Side-chain replacements in a minibinder against CheD

A phenylalanine carried on a loop is the most distinctive residue of this site, where it lies among methionine, isoleucine and leucine side chains. The target is the probable chemoreceptor glutamine deamidase CheD from a Candidatus Bathyarchaeota archaeon, and the binder is a helical protein of 64 residues. All structures and outcomes here come from computational modelling, and none is measured.

Target sequence: MADAKIENKSLWLVTNVGSCIALCMYDKFNRCGGMAHIMLPKSNGNGARVLPYKYADTAVPALANAIRKMGNGKSFLIAKIAGGASMFSDIKCHLIKIGQKNIETVKEALSANNIPLVAEDVGGNHGRKIAFNVTTGTVIVRSLNGVEKKL

Starting binder sequence: DEFEEIVRELAKRFNDPRGKELIRRARRRAGDDPETRKRAGLELIAEAFDYKVELEQRAEEKNQ

Structure prediction before any mutation:
Amino acid sequence: MADAKIENKSLWLVTNVGSCIALCMYDKFNRCGGMAHIMLPKSNGNGARVLPYKYADTAVPALANAIRKMGNGKSFLIAKIAGGASMFSDIKCHLIKIGQKNIETVKEALSANNIPLVAEDVGGNHGRKIAFNVTTGTVIVRSLNGVEKKL
Amino acid sequence: DEFEEIVRELAKRFNDPRGKELIRRARRRAGDDPETRKRAGLELIAEAFDYKVELEQRAEEKNQ
Repeated sequence: MADAKIENKSLWLVTNVGSCIALCMYDKFNRCGGMAHIMLPKSNGNGARVLPYKYADTAVPALANAIRKMGNGKSFLIAKIAGGASMFSDIKCHLIKIGQKNIETVKEALSANNIPLVAEDVGGNHGRKIAFNVTTGTVIVRSLNGVEKKL
Repeated sequence: DEFEEIVRELAKRFNDPRGKELIRRARRRAGDDPETRKRAGLELIAEAFDYKVELEQRAEEKNQ
């Protein structure tokens, strides 16, 4: 959680998300990628040191730069995302809506960094298990309501 | 404040040692500053959601 893994070997990265976003980024030219587990939408300037993958606004450029450094030439990055659920719906505190904010901010950050978002499975009221193949770009999402889909 | 509201609600839902540990860690992160407390609450929500997902997966496996 609030971390990332970047690889260039045939490997499945796996994570679970509720309100967090699994950001799966894939370099189509170099066939490598990484996944970030984003917790919060914005890093903002409160004086605390920022972990780059914890926040949507910093995780997107940080993951992109890390993948570009792993490649051996021109990169063509695409992104797929999953998560952003609102699970404890019986709790009335407005902070529970963090999942929606995460979705919005990740999409804004991808657009600002010129990284196409080519697939998504976001929102809802259920958790997700995410598997990302870093060398093929395949993302498999299994919702805890039993639905499995390829992004 | 909102942090304490989140802690109270999650304490009702997670009474096991791991759930208590999530809350204890969140209190250490929160401190007294309003912005830090809000951020700690949001982090706790994210951790609790992920933990709920893990528990539900385990329950599915045992009901087969």

In the starting model, the binder's first helix lies along the target loop bearing that phenylalanine, Phe88, while its third helix runs from target Leu95 past Met39 to Leu144. Each round makes replacements in the incumbent, the best design so far, and is judged against it.

1. What p.Lys38Glu does to predicted binding, relative to the incumbent, is essentially nothing. Binder Lys38, in the third helix, rests against target Leu95, and glutamate does the same. Since the charge reverses without consequence, the contact probably depends on the hydrocarbon stem that both side chains share. The starting design remains the incumbent.

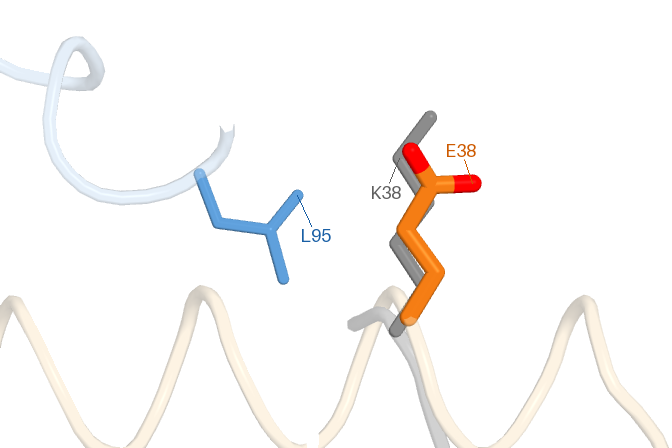
Close-up of p.Lys38Glu beside target Leu95, with the old side chain in gray, the new one in orange and the target in blue. In every panel, a dashed line is a polar contact in that particular model; the discussion ignores those that don't recur across predictions.

2. With p.Glu2Pro in place, the binder is predicted to hold the target as before. Binder Glu2, at the start of the first helix, touches target Cys93, His94 and Leu95 and hydrogen-bonds to His94. Proline keeps only Leu95, while far away binder Glu60 gains a salt bridge to target Arg142. The replacement is not kept.

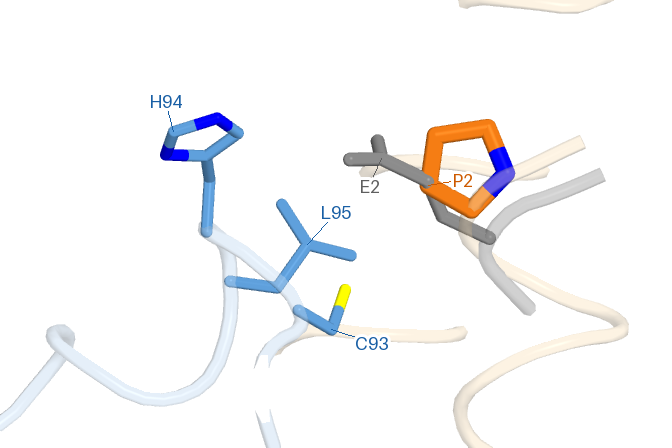
Close-up of p.Glu2Pro with target Cys93, His94 and Leu95.

3. In essence, p.Ile6Val leaves computed binding as it was. Binder position 6, in the first helix, meets target Cys93 with either side chain, although binder Leu42 loses touch with target Leu40. Valine is also branched and nonpolar, which apparently suffices here. The incumbent keeps isoleucine.

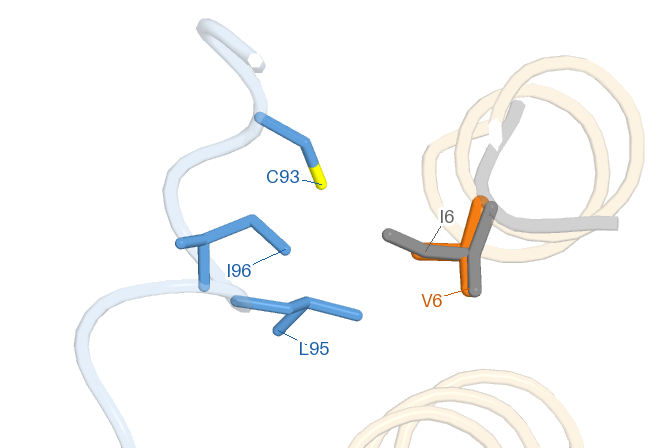
Close-up of p.Ile6Val with target Cys93, Leu95 and Ile96.

4. The p.Glu2His variant shows unchanged binding in the model. Histidine retains the contacts with target Cys93 and Leu95 but gives up His94, and packing around target Leu40 shifts. Together with round 2, this suggests that the hydrogen bond to His94 is dispensable. Glu2 stays.

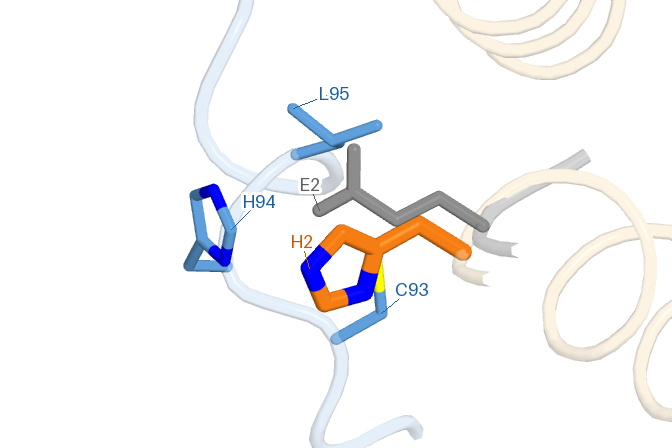
Close-up of p.Glu2His with target Cys93, His94 and Leu95.

5. Against the incumbent, the p.Ala48Ile variant is predicted to be the stronger binder. Binder Ala48, in the third helix, only grazes target Phe88, and isoleucine makes no consistent contact with the target. Meanwhile, target Cys93 trades binder Glu2 for Glu5. These contacts do not explain the gain, though the larger side chain might improve the binder's own packing. This variant becomes the incumbent.

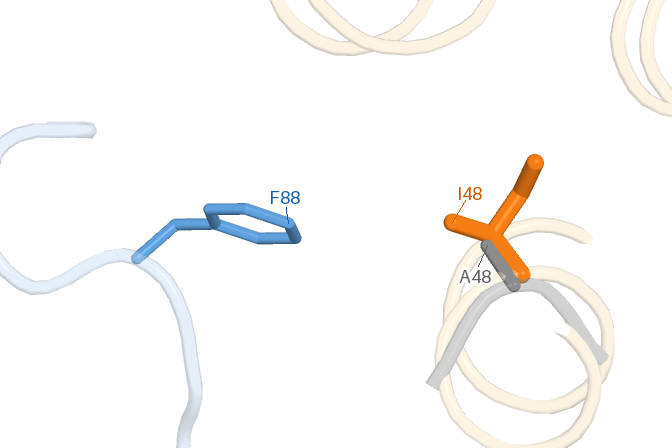
Close-up of p.Ala48Ile with target Phe88.

6. The effect of p.Glu60Leu on predicted binding is negligible. Binder Glu60, late in the third helix, brushes target Arg142 and Leu144, and leucine brushes only Leu144. Neither seems close enough for the switch from charged to nonpolar to matter, and the incumbent stands.

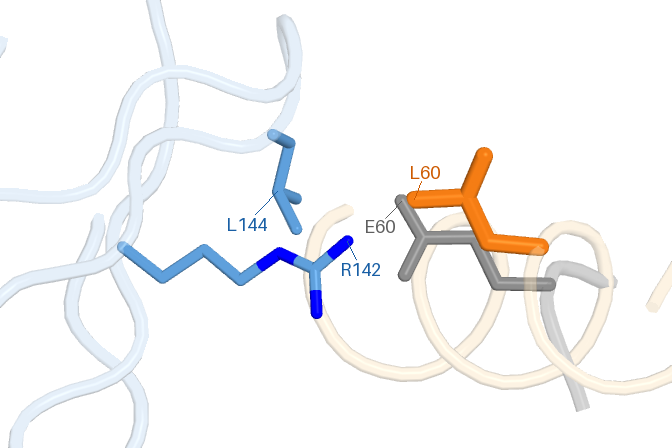
Close-up of p.Glu60Leu with target Arg142 and Leu144.

7. Once p.Gln57Phe is introduced, the binder is expected to bind more tightly. Binder Gln57, in the third helix, hydrogen-bonds to target Asn16. Phenylalanine forfeits that bond and settles against target Arg128, Lys129, Arg142, Ser143 and Leu144, while binder Glu61 gains a salt bridge to target Lys129. Arginine and lysine have long aliphatic stems, so this basic patch plausibly offers a good bed for an aromatic ring. Phe57 joins Ile48 in the incumbent.

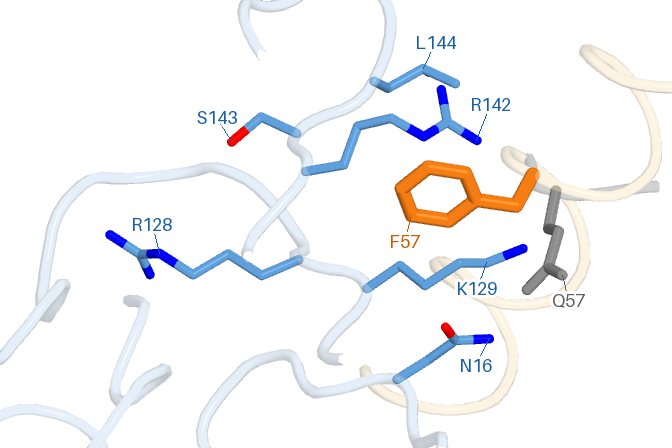
Close-up of p.Gln57Phe with target Asn16, Arg128, Lys129, Arg142, Ser143 and Leu144.

8. What p.Ala46Trp does is sharply reduce predicted binding. Binder Ala46, midway along the third helix, sits against target Met39. Tryptophan also reaches target Met1 and Cys20, but binder Asp50 loses its hydrogen bonds to target His37 and the Gly18 backbone. The indole probably demands more room than exists and disturbs the seating of the helix. The replacement is discarded.

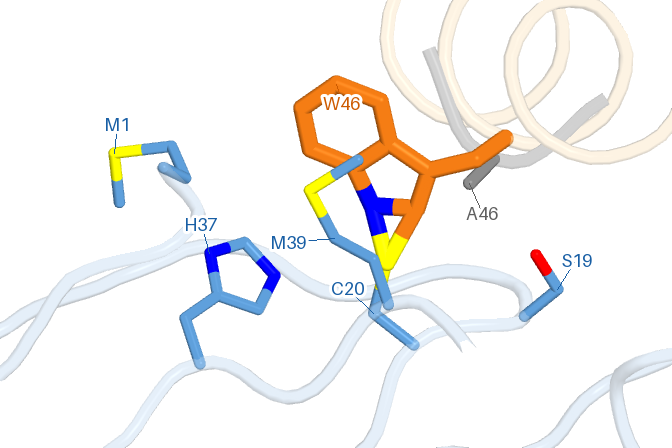
Close-up of p.Ala46Trp with target Met1, Ser19, Cys20, His37 and Met39.

9. The p.Ala46Lys variant shows greatly reduced binding in the model. Lysine adds target Cys20 to the Met39 contact, while binder Glu47 parts from target Met1. Asp50 keeps its hydrogen bonds this time, so their loss cannot account for both results. Crowding is the likelier common cause, perhaps compounded here by burying a charge. Ala46 is retained.

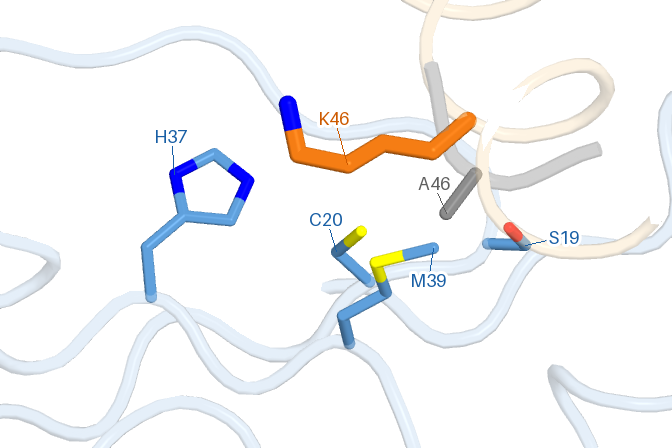
Close-up of p.Ala46Lys with target Ser19, Cys20, His37 and Met39.

10. Versus the incumbent, the p.Leu10Phe/p.Phe49Ser variant is the stronger binder by prediction. In the first helix, binder Phe10 keeps the leucine's contact with target Phe88 and adds Ile91. In the third, binder Phe49 lies against target Ser19, Met87, Phe88 and Ile96, whereas serine touches only Gly18 and Met87. Binder Ile48 now meets Phe88, and binder Lys52 hydrogen-bonds to the Met87 backbone. The target loop may fit better with the bulk redistributed, but this round cannot apportion the credit. Both replacements are carried forward.

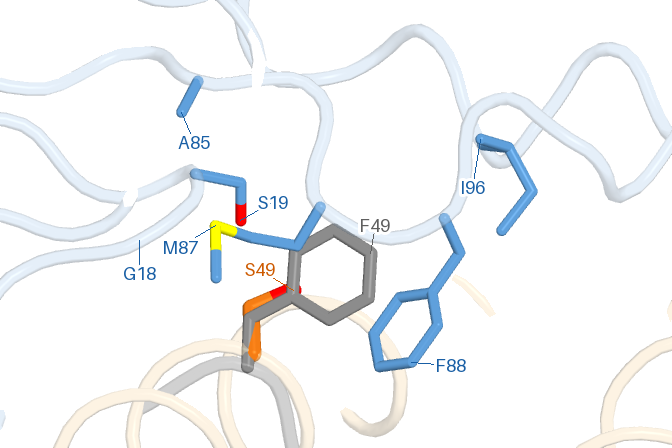
Close-up of p.Phe49Ser with target Gly18, Ser19, Ala85, Met87, Phe88 and Ile96.

11. Relative to the incumbent, p.Lys38Arg does almost nothing to computed binding. Arginine leans on target Leu95 just as lysine does, and as glutamate does in round 1. This again suggests that the stem matters more than the charged tip. Lys38 stays.

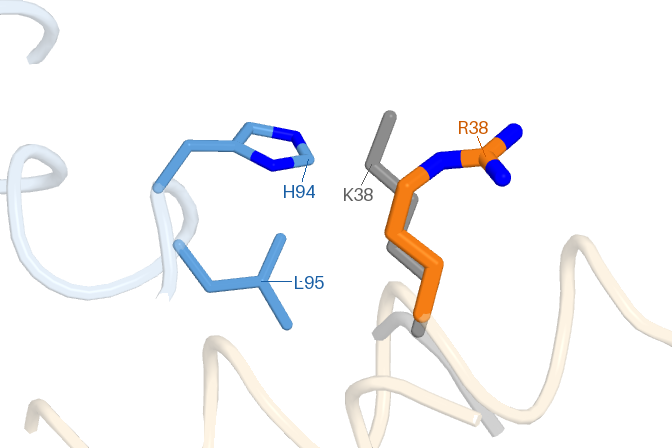
Close-up of p.Lys38Arg with target His94 and Leu95.

12. With p.Phe10Trp in place, the binder is predicted to bind more loosely. Tryptophan touches the same target residues, Phe88 and Ile91. Binder Ser49 gains a hydrogen bond to the target Ser19 backbone, but binder Lys52 loses its bond to Met87, and binder Glu60 leaves target Leu144. The larger ring finds no new partner and may be too bulky beside the loop. The incumbent keeps Phe10.

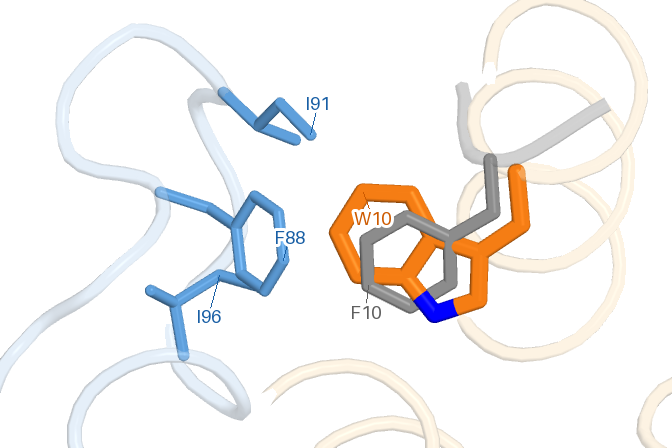
Close-up of p.Phe10Trp with target Phe88, Ile91 and Ile96.

13. In effect, p.Arg39Gln leaves predicted binding where it was. Binder Arg39, in the third helix, lies against target Leu40 and Asn44, whereas the shorter, neutral glutamine only skims these and Tyr55. The arginine's contacts therefore seem to contribute little. The incumbent is unchanged.

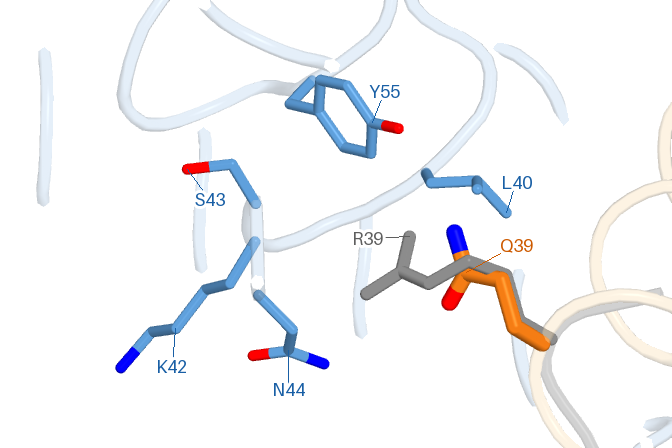
Close-up of p.Arg39Gln with target Leu40, Lys42, Ser43, Asn44 and Tyr55.

14. The p.Ala46Leu/p.Glu47Phe variant shows reduced binding in the model. Binder Leu46 reaches beyond target Met39 to Ser19, Cys20 and Ile98, and the neighbouring binder Phe47 adds Met39 to the glutamate's contact with target Met1. Binder Glu43 no longer packs against target Lys54. Crowding at position 46 would agree with rounds 8 and 9, although Phe47 may share the responsibility. Neither replacement is kept.

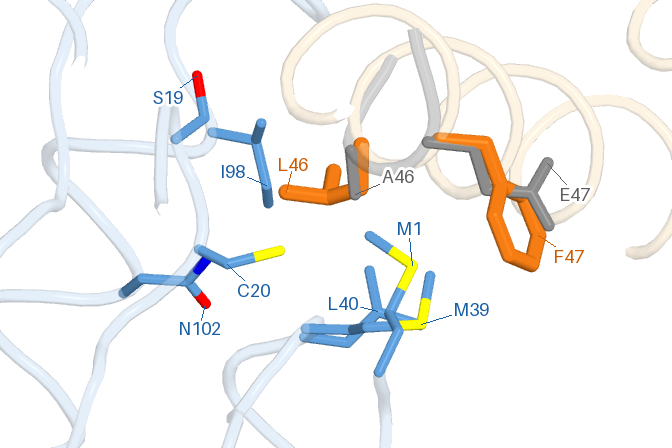
Close-up of p.Ala46Leu/p.Glu47Phe with target Met1, Ser19, Cys20, Met39, Leu40, Ile98 and Asn102.

15. Compared with the incumbent, the p.Ile6Leu/p.Glu43Leu variant is predicted to be an equally good binder. Binder Leu6 adds target Leu95 to the isoleucine's contacts with Cys93 and Ile96. In the third helix, binder Leu43 still touches target Met39 and Lys54, but lacks the glutamate's Leu40 contact and its salt bridge to Lys54. Each replacement may be neutral, or their effects may cancel. The incumbent stands.

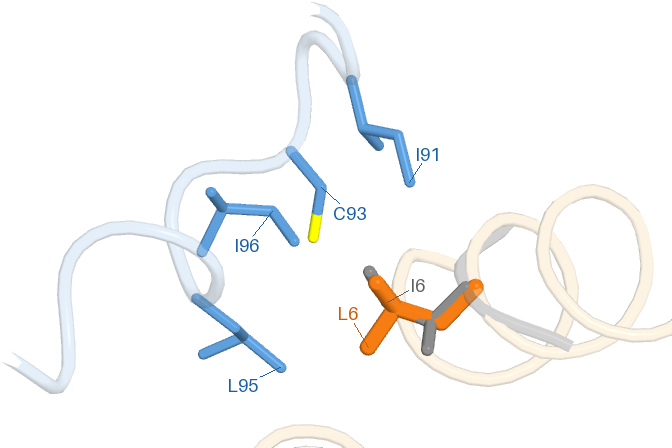
Close-up of p.Ile6Leu with target Ile91, Cys93, Leu95 and Ile96.

16. What p.Phe10Leu does to predicted binding is next to nothing. The restored leucine touches target Phe88 but not Ile91, which binder Ile6 now reaches. Because this undoes half of round 10 at no evident cost, Ser49 is the likelier source of that gain. The hydrogen bond from binder Lys52 to target Met87 also disappears, so its loss alone is a poor explanation for round 12. Phe10 remains in the incumbent.

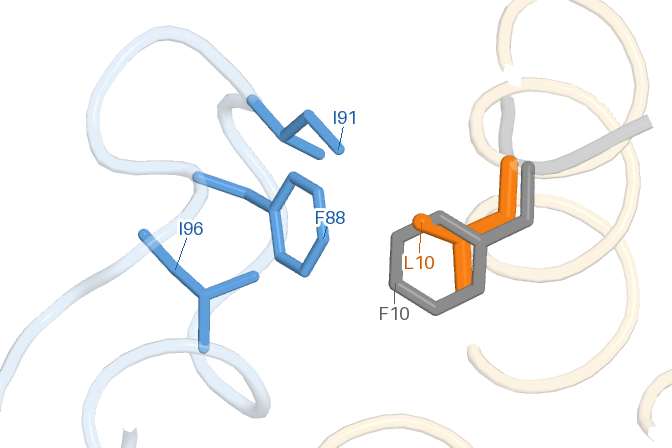
Close-up of p.Phe10Leu with target Phe88, Ile91 and Ile96.

17. Once p.Glu43Phe is introduced, the binder is expected to bind much as before. The ring keeps the glutamate's contacts with target Met39, Leu40 and Lys54 and adds Tyr55, but cannot form the salt bridge. Binder Asp50 loses its hydrogen bond to the target Gly18 backbone, while binder Ser49 gains one to that of Ser19. As in round 15, nonpolar packing appears an adequate substitute for the charge pair. Glu43 stays.

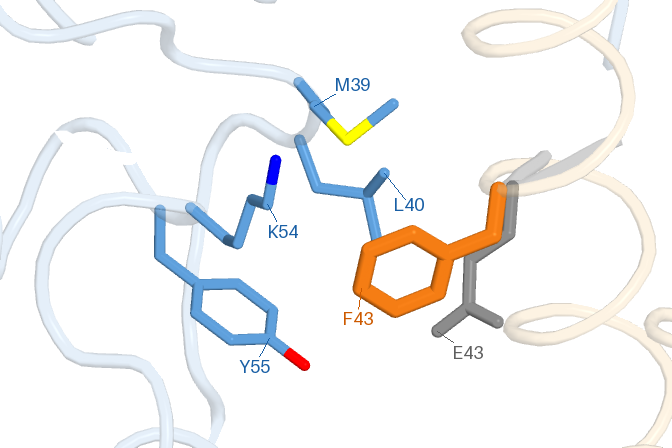
Close-up of p.Glu43Phe with target Met39, Leu40, Lys54 and Tyr55.

18. Broadly, p.Glu5Tyr leaves computed binding as it was. Binder Glu5, in the first helix, hardly reaches target Cys93, whereas tyrosine lies against both Ile91 and Cys93. The added contact brings no evident benefit, perhaps because it falls at the rim of the interface, and the replacement is not kept.

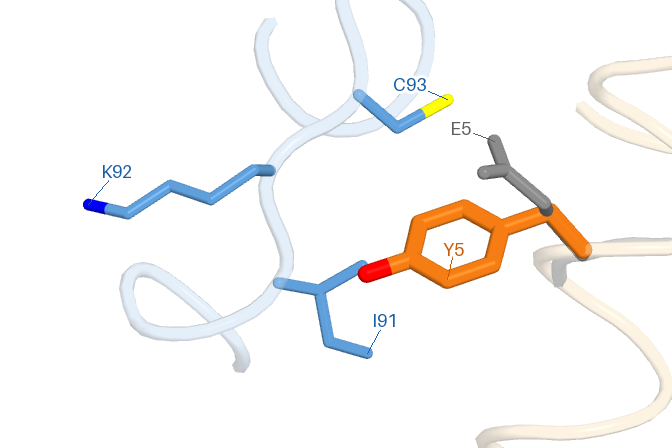
Close-up of p.Glu5Tyr with target Ile91, Lys92 and Cys93.

19. The p.Leu42Tyr variant shows essentially unchanged binding in the model. Binder Leu42, in the third helix, meets target Leu95 and Ile98. Tyrosine keeps both and extends to Lys101, while binder Ile45 also reaches Ile98. There seems to be room for a ring, but leucine probably already covers the useful nonpolar surface. The incumbent is retained.

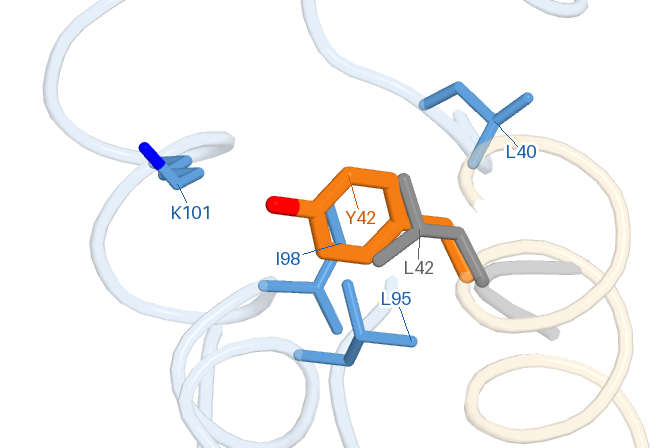
Close-up of p.Leu42Tyr with target Leu40, Leu95, Ile98 and Lys101.

The best design is the incumbent from round 10, which carries p.Leu10Phe/p.Ala48Ile/p.Phe49Ser/p.Gln57Phe. It is predicted to bind far better than the starting design, and its interface is modelled with confidence.

Final binder sequence: DEFEEIVREFAKRFNDPRGKELIRRARRRAGDDPETRKRAGLELIAEISDYKVELEFRAEEKNQ

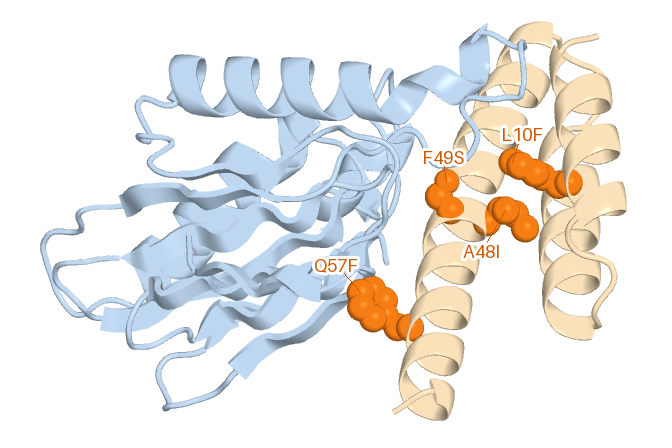
The whole final complex, with the target in pale blue, the binder in pale orange and the side chains that differ from the start as orange spheres.

The predictions favor a binder whose third helix carries most of the interface, with side chains sized to the space available. Phenylalanine suits binder position 57, against the target patch around Arg128, Lys129, Arg142 and Leu144. Alanine suits position 46, facing target Met39, and small serine appears preferable to phenylalanine at 49, beside target Gly18 and Met87. Isoleucine is favored over alanine at 48, for reasons that remain uncertain. Binder position 10 takes leucine or phenylalanine against target Phe88, and nonpolar residues at 6, 42 and 45 cover the target stretch from Cys93 to Ile98. Binder Asp50 hydrogen-bonds to target Gly18 and His37, and binder Arg13 pairs with target Asp90, although neither is tested by replacement, nor is Ile45.

Binder positions 2, 5, 38, 39, 43 and 60 tolerate the alternatives tried and yield no predicted gain. The models argue most strongly against large side chains at position 46, and also against tryptophan at 10. Touching more of the target is not enough, since every variant enlarged at position 46 reaches additional residues and is predicted to bind less well.